Some surfaces offer a binder one kind of chemistry, either greasy or charged. This one offers both, side by side. An exposed loop crowded with aromatic rings lies next to scattered acidic and basic side chains, so a binder has to cover the rings while giving each charge a suitable partner. The target is [Ribosomal protein bS18]-alanine N-acetyltransferase from Pseudomonadota bacterium, an enzyme that acetylates the N-terminal alanine of a ribosomal protein. Structures and changes in binding alike come from computer models of the interface, not from measurements.

Target sequence: MREHDIPSVVAIERRCYDFPWSVAVFSDCLCVGYCCWTIFQSSDMAGYGIMTVAAQECHILNICVDLEFRRQGYAGTLLDRLLESAASNCAKTAYLEVRPSNRAALKLYIGAGFTQKSARPRYYPAQNGREDALVLRKQIGRQ

Starting binder, a 70-residue minibinder: NKDQAYDRLRRLVPLAISDPDNFEKQAKIAVRAMRENLKISFETFIEIFGEDIKEYIEDFEEVYEKVEEE

Predicted starting complex, target first:
């Protein structure tokens, strides 16, 4: 992802989220040095992913696939590219947090070889209180 | 729905705290998402995230003020 990609990223973001991130938020992600990747079908941007890499760990922040490109494997391909980039930057372990109720995200991550390491009790706000976060982990580099 | 927005914001907050050398830059992302994306006040942000940031509240407030000046 480059600065010139951000308008297309925001267009996808606005189709996918009720409360989309702004141009400024994506620009800040690039400025701080997060690993920001885009995926294309030919000349059309199909999605984007954002992760951090530090202290031999990576943390998946966001994976978004545009509505018309869903269920074609782009989320899985984008995740694989993020993890390859993380390994190239000396990350050995990938982490993320996800709601148990987010079945689609769980299916993606478990299918990619993530396993549950722990849970964070009452981590996420929910309609009638709070929901646990599942902490998922995958080994991605040699120890 | 706001749950997805809160989920993404909650991921940003620990990242800022975990890296003191990049705190201001990373906290700026969280503050922009809080203010522009969710459109919540800093007071509401503290109500939701105060336990997670407790010794960093003043540091986050400084970043919030800088973002507001932009």
């Amino acid at each position: 992802m480059r600065e010139h990609d951000i308008p297309s990223v925001v267009a996808i973001e606005r189709r996918c989220y009720d409360f989309p991130w702004s141009v400024a938020v994506f620009s800040d992600c690039l400025c701080v040095g997060y690993c920001c990747w885009t995926i294309f079908q030919s000349s059309d941007m199909a999605g984007y992913g954002i992760m951090t890499v530090a202290a031999q760990e990576c943390h998946i922040l966001n994976i978004c696939v545009d509505l018309e490109f869903r269920r074609q494997g782009y989320a899985g391909t984008l995740l694989d590219r993020l993890l390859e980039s993380a390994a190239s930057n000396c990350a050995k372990t990938a982490y993320l947090e996800v709601r148990p109720s987010n079945r689609a995200a769980l299916k993606l991550y478990i299918g990619a070889g993530f396993t549950q390491k722990s849970a964070r009790p009452r981590y996420y706000p929910a309609q009638n209180g709070r929901e646990d976060a599942l902490v998922l982990r995958k080994q991605i580099g040699r120890q | 729905n706001k749950d997805q927005a809160y989920d993404r914001l909650r991921r940003l907050v620990p990242l800022a705290i975990s890296d003191p050398d990049n705190f201001e830059k990373q906290a700026k992302i969280a503050v922009r998402a809080m203010r522009e994306n969710l459109k919540i006040s800093f007071e509401t942000f503290i109500e939701i995230f105060g336990e997670d940031i407790k010794e960093y509240i003043e540091d986050f407030e400084e970043v919030y003020e800088k973002v507001e000046e932009e």

The target's aromatic loop runs through Y17, F19, P20 and W21. Its acids E13 and D28 lie to one side, and its bases R99 and R130 to another. The binder's helix 1 and helix 2 do most of the modelled work. On helix 1, R8 pairs with the target's E13 and D7 with its R99; on helix 2, R32 pairs with its D28. The starting design is the first current lead, and each mutant is compared with the lead of its moment.

## Mutant 1: R8K+R11Q+E36L

Variant R8K+R11Q+E36L is annotated, as a prediction, as strongly affinity-lowering. In the lead, R8 on helix 1 bridges to the target's E13, lies against Y17 and W21, and hydrogen-bonds to the backbone of F19. R11 bonds to the backbone of L61, and E36 on helix 2 bonds to S22. The mutant has no reliable placement, so its new contacts cannot be read. E36L gives up a polar partner for S22, which may contribute, but the three mutations cannot be separated. The lead stays.

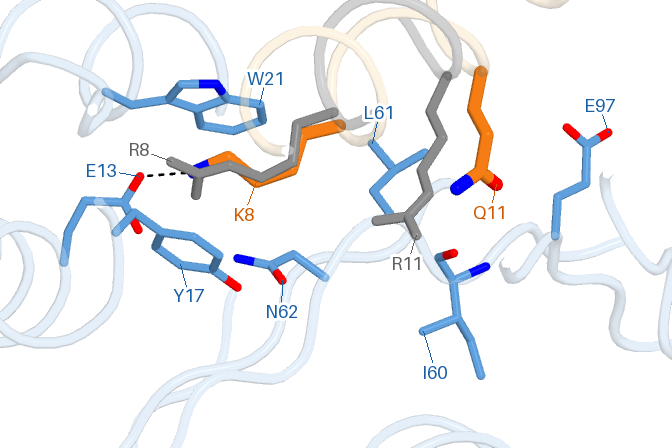
Close-up of R8K and R11Q, with the old side chains gray, the new ones orange and target residues including E13, W21 and L61 blue. Throughout, dashed lines are the polar contacts of just the one model drawn; the discussion ignores those that don't recur across predictions.

## Mutant 2: D7E+L15K+R32Y

Introducing D7E+L15K+R32Y is predicted to lower binding to the target sharply. D7 pairs with the target's R99 and touches Y124, L15 near the end of helix 1 rests on L61, and R32 on helix 2 pairs with D28. The model cannot settle the mutant on the surface. D7E keeps its charge, whereas L15K puts a charge against a greasy leucine and R32Y removes the partner of D28. Either could plausibly hurt. The lead is unchanged.

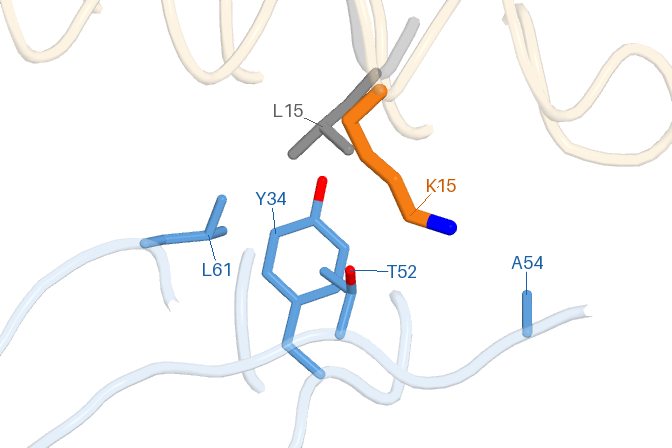
Close-up of L15K, with the target's Y34, T52, A54 and L61.

## Mutant 3: R8V+N37V

The R8V+N37V variant of the binder is predicted to lose a great deal of affinity. Both positions face the aromatic loop: R8 with its bridge to the target's E13, and N37 on helix 2 with hydrogen bonds to the backbone of F19 and P20. Valine can form neither a salt bridge nor a side-chain hydrogen bond, a likely reason that the modelled pose dissolves. The lead stays, and the share of each mutation is unknown.

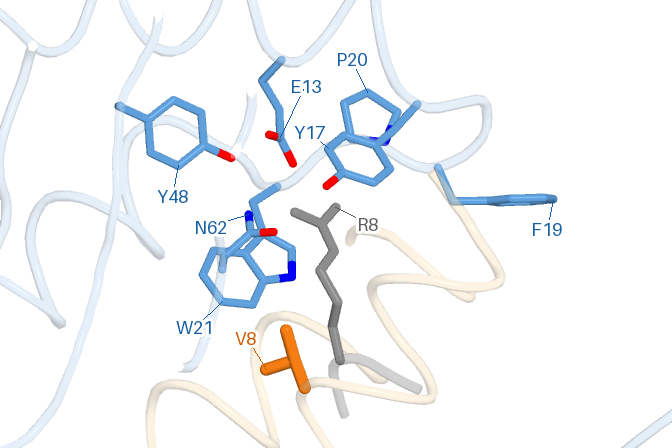
Close-up of R8V, laid onto the earlier design's pose, with the target's E13, Y17, F19 and W21.

## Mutant 4: D7Q+R8Y+A33Y

Variant D7Q+R8Y+A33Y is annotated, as a prediction, as strongly affinity-lowering. D7Q and R8Y remove the charges that answer the target's R99 and E13. A33, on helix 2, only grazes W21 and V25 in the lead, and tyrosine is far bulkier. No dependable pose remains. Two lost charge pairs probably matter, though crowding from Y33 cannot be excluded. The lead carries on as it was.

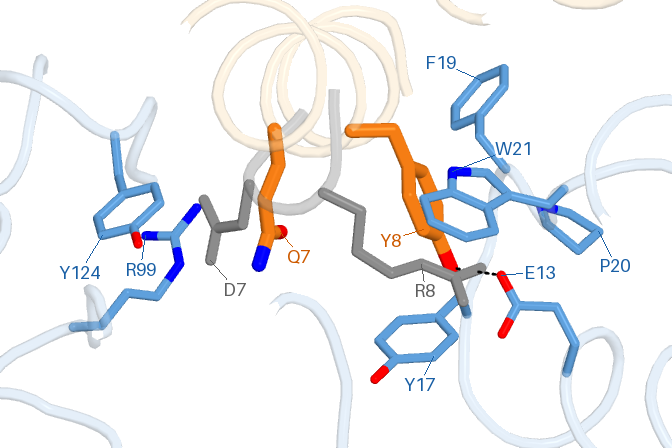
Close-up of D7Q and R8Y, with the target's E13, Y17, W21, R99 and Y124.

## Mutant 5: N1D+K2F+R10Q

Introducing N1D+K2F+R10Q is predicted to lower binding to the target by a wide margin. N1, in the loop before helix 1, uses its own backbone to hydrogen-bond to the target's D18. K2 lies on F19. R10 bonds to the backbone of Y123 and covers Y123 and Y124, but sits close to R130, a like charge. The mutant finds no trustworthy position. N1D places an acid near the acidic D18, which may be unfavorable. R10Q relieves the like charge, yet that does not rescue the trio. The lead stays.

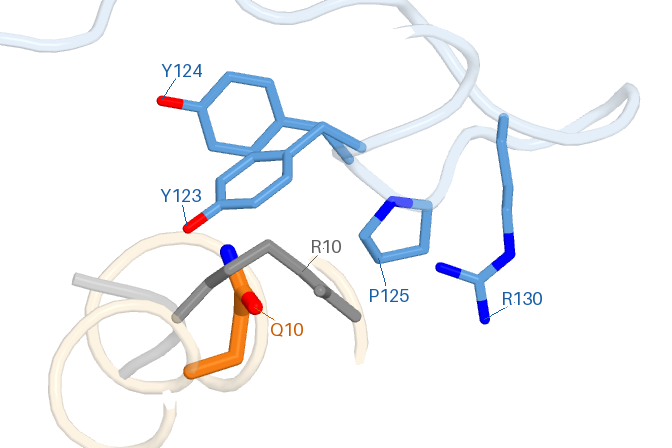
Close-up of R10Q, with the target's Y123, Y124, P125 and R130.

## Mutant 6: R8M+L12M+R32N

The R8M+L12M+R32N variant of the binder is predicted to lose affinity heavily. R8 and R32 are the lead's partners for the target's E13 and D28, while L12 on helix 1 covers W21. Methionine and asparagine carry no charge, so both salt bridges lose their binder half, a reasonable explanation for the missing pose. L12M is a milder change, but its effect is hidden in the group. None of the three is kept.

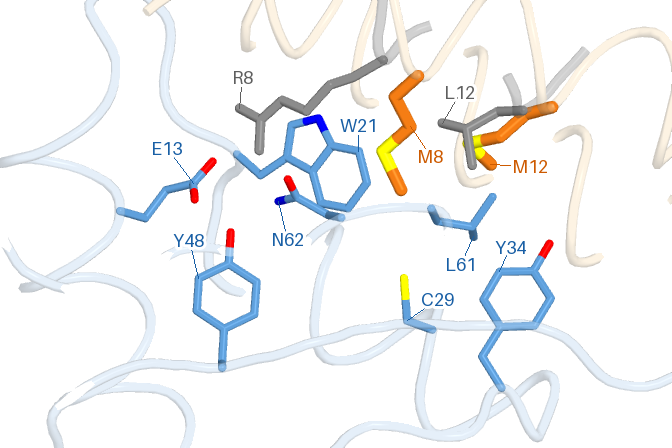
Close-up of R8M and L12M, laid onto the earlier design's pose, with the target's E13, W21 and L61 among those drawn.

## Mutant 7: R10M+Q26R

Variant R10M+Q26R is annotated, as a prediction, as affinity-enhancing. M10 gives up the hydrogen bond to the backbone of Y123 but still covers the target's Y123 and Y124, now without a positive charge near R130. On helix 2, R26 loses Q26's hydrogen bond to Y34 and keeps its contact with that ring. Elsewhere L15 now reaches Y34 and T52, and N37 touches P20. Relief of like charge beside R130 is a sensible inference, but R10Q offered that too in failing company, so methionine's greasy contact with the tyrosines may also count. Both mutations carry forward in the new current lead.

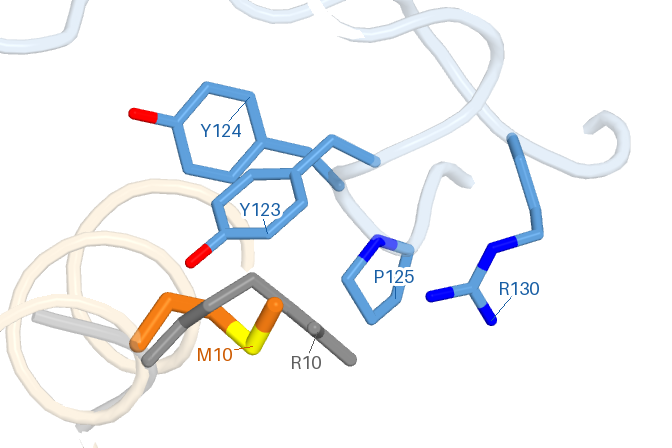
Close-up of R10M, with the target's Y123, Y124, P125 and R130.

## Mutant 8: Q4E+R8K

Introducing Q4E+R8K is predicted to lower binding to the target severely. This time the mutant has a readable pose. E4 still rests on the target's Y17, as Q4 did. K8 keeps the bridge to E13 and the contacts with Y17 and W21, and adds N62. The one listed loss is a hydrogen bond from the backbone of the binder's D3 to R99. These contacts do not explain so large a drop; they show only that keeping the positive charge at position 8 is not enough here. The lead stays.

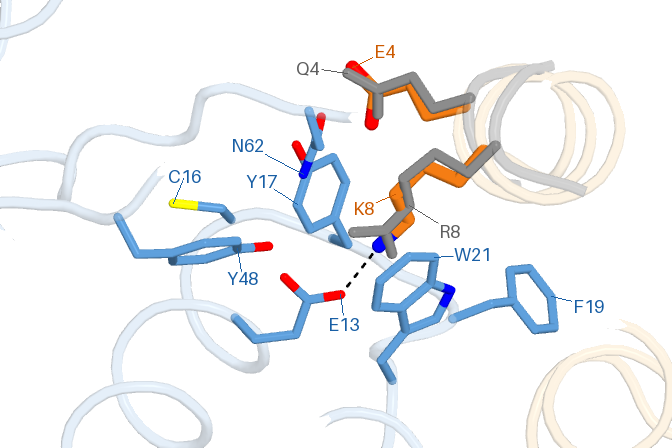
Close-up of Q4E and R8K, with the target's E13, Y17, W21 and N62 among those drawn.

## Mutant 9: Q4E+L15V

The Q4E+L15V variant of the binder is predicted to lose affinity, plainly but less drastically. E4 again keeps its contact with Y17. V15 holds on to the target's T52 and L61 and gains H59, but loses Y34, and the D3 backbone bond to R99 disappears again. Valine is smaller than leucine, so poorer coverage of Y34 may be part of the cost; Q4E may supply the rest. The lead is retained.

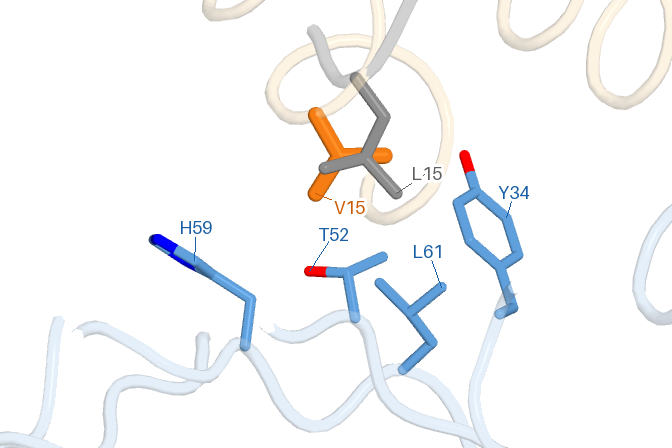
Close-up of L15V, with the target's Y34, T52, H59 and L61.

## Mutant 10: K2R+E36L

Variant K2R+E36L is annotated, as a prediction, as strongly affinity-lowering. K2 touches the target's F19 at the start of helix 1, and E36 hydrogen-bonds to S22 from helix 2. K2R preserves charge, while E36L swaps an acid for a greasy side chain that cannot bond to S22. The second is the larger chemical change and the likelier culprit, but the pose is lost and the pair is not resolved. The lead does not move.

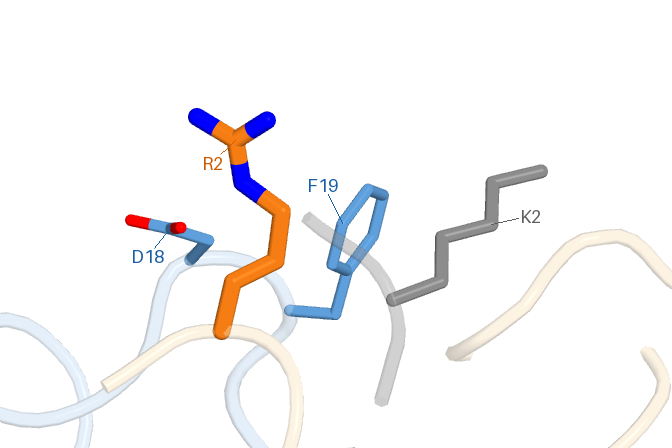
Close-up of K2R, laid onto the earlier design's pose, with the target's D18 and F19.

## Mutant 11: R11K+I29V+E36D

Introducing R11K+I29V+E36D is predicted to leave binding to the target about intact. K11 repeats R11's contacts: hydrogen bonds to the backbone of the target's L61 and E97, and packing against L61. On helix 2, the smaller V29 keeps only D28, where I29 also reached C29, V32 and Y34. D36 has no lasting contact, so the bond to S22 goes. The contacts alone would suggest a loss, and they do not show what offsets it. With no gain, the lead stays as it was.

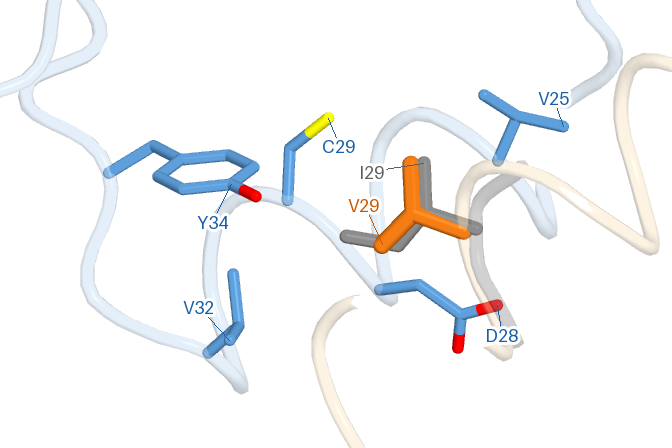
Close-up of I29V, with the target's V25, D28, C29, V32 and Y34.

## Mutant 12: Q4E+L12I

The Q4E+L12I variant of the binder is predicted to lose affinity. E4 still meets the target's Y17, I12 still meets W21, and M10 even gains P125. Nothing in this list accounts for the decline. Isoleucine has a different shape from leucine, which could matter against a large ring, but Q4E is present as well. The lead is kept.

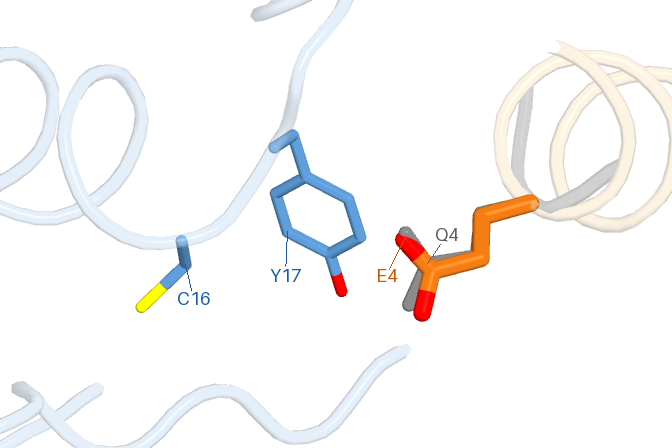
Close-up of Q4E, with the target's C16 and Y17.

## Mutant 13: I29V+E36D+N37S

Variant I29V+E36D+N37S is annotated, as a prediction, as affinity-enhancing. V29 keeps the target's D28, C29 and Y34 and drops V32. D36 retains the bond to S22. S37 hydrogen-bonds to the backbone of F19 and P20 and still touches W21, while neighboring A33 now reaches W21 too. Serine is small and polar, so it may fit the loop more closely without losing its hydrogen bonding. I29V+E36D was also in the neutral mutant 11, which points toward N37S without proving its role. All three mutations enter the new current lead.

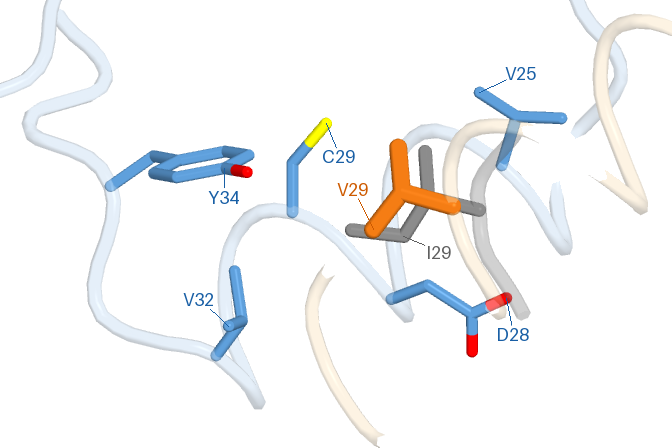
Close-up of I29V, with the target's V25, D28, C29, V32 and Y34.

## Mutant 14: Q4M+R8Y+S37Y

Introducing Q4M+R8Y+S37Y is predicted to lower binding to the target drastically. All three positions serve the aromatic loop: Q4 on Y17, R8 on Y17, W21 and the backbone of F19, and S37 on W21 and the backbone of F19 and P20. R8Y also abandons the target's E13, and S37Y replaces a small side chain with a bulky one. Lost charge and added bulk are both plausible causes of the vanished pose. The lead remains.

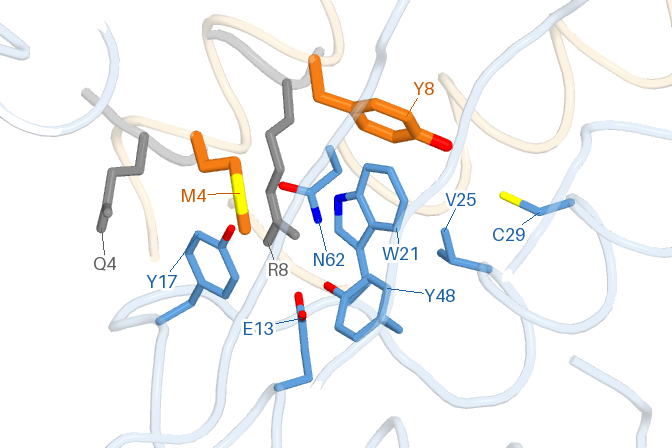
Close-up of Q4M and R8Y, laid onto the earlier design's pose, with the target's E13, Y17 and W21 among those drawn.

## Mutant 15: K2I+R8L

The K2I+R8L variant of the binder is predicted to lose most of its standing against the lead in affinity. K2 rests on the target's F19, and R8 joins E13 to the aromatic loop. Both replacements are greasy and uncharged, and the model finds no firm placement. Leaving E13 without its partner is the likeliest reason, although K2I changes at the same time. The lead is unaltered.

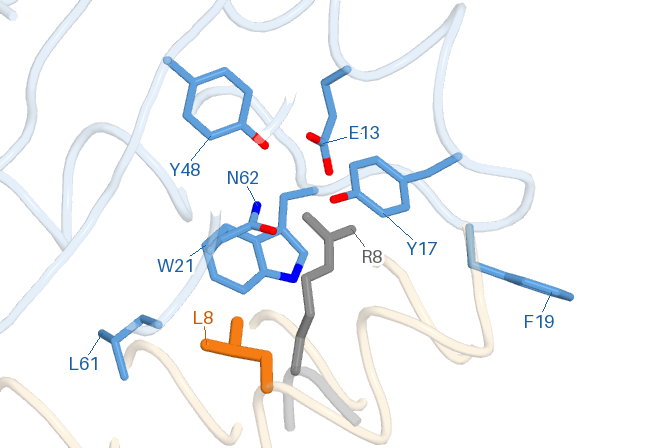
Close-up of R8L, laid onto the earlier design's pose, with the target's E13, Y17, F19 and W21 among those drawn.

## Mutant 16: R11K+P14K+V29I

Variant R11K+P14K+V29I is annotated, as a prediction, as affinity-enhancing. K11 matches R11 contact for contact. K14, near the end of helix 1, packs against the target's Y123, which P14 hardly reached. I29 restores the starting residue and regains V32. Farther off, L38 meets F19, and helix 3 joins in: F49 touches P125 and D52 forms a salt bridge with R130. Some contacts go, including M10's backbone bond to Y123 and those of K25 and R26 with V32. The added coverage and the new charge pair may outweigh them, but no single mutation can claim the gain. All three carry forward.

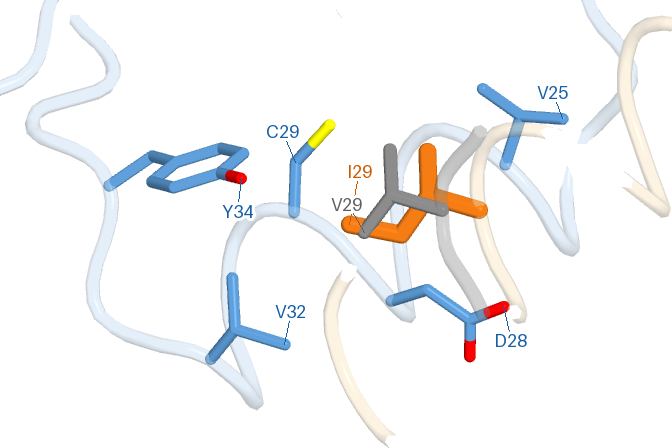
Close-up of V29I, with the target's V25, D28, C29, V32 and Y34.

## The final lead

The last mutant is the best design overall, predicted to bind far better than the start. It differs by R10M, R11K, P14K, Q26R, E36D and N37S; position 29 is isoleucine again.

Final binder: NKDQAYDRLMKLVKLAISDPDNFEKRAKIAVRAMRDSLKISFETFIEIFGEDIKEYIEDFEEVYEKVEEE

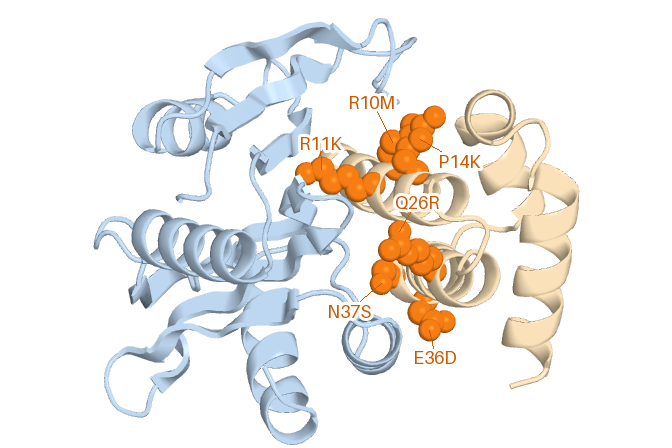
The whole final complex, with the target pale blue, the binder pale orange and the side chains that differ from the start shown as orange spheres.

## What this target wants from a binder

The predictions favor arginine at position 8 above all. Lysine, valine, tyrosine, methionine and leucine there all appear in mutants with large predicted losses. The partners varied, but the pattern is consistent, and lysine fails even with its bridge to the target's E13 intact. The other charge pairs, D7 with R99 and R32 with D28, also look worth keeping, though their replacements were tried only in groups.

Facing the target's W21 and L61, leucine is favored at positions 12 and 15. A charge at 15 looks risky, and even valine there or isoleucine at 12 accompanies a loss. Position 29 accepts valine or isoleucine. Position 11 tolerates lysine in place of arginine, while glutamine was seen only in a failing group.

Beside the aromatic loop, position 37 favors a small polar side chain; valine and tyrosine both sit in failing mutants. Position 36 accepts either acid, whereas leucine fails in both its groups. Changes at positions 2 and 4 never accompany a gain, so K2 and Q4 are best left alone.

Near the target's R130, the predictions favor avoiding another positive charge close by: greasy contact at position 10 and an acid at position 52 suit it better. Lysine at 14, resting on Y123, belongs to the best design, but its own share is untested. The broad lesson is to match each charge, cover the rings, and avoid putting bulk or grease where a small polar group is already bonding.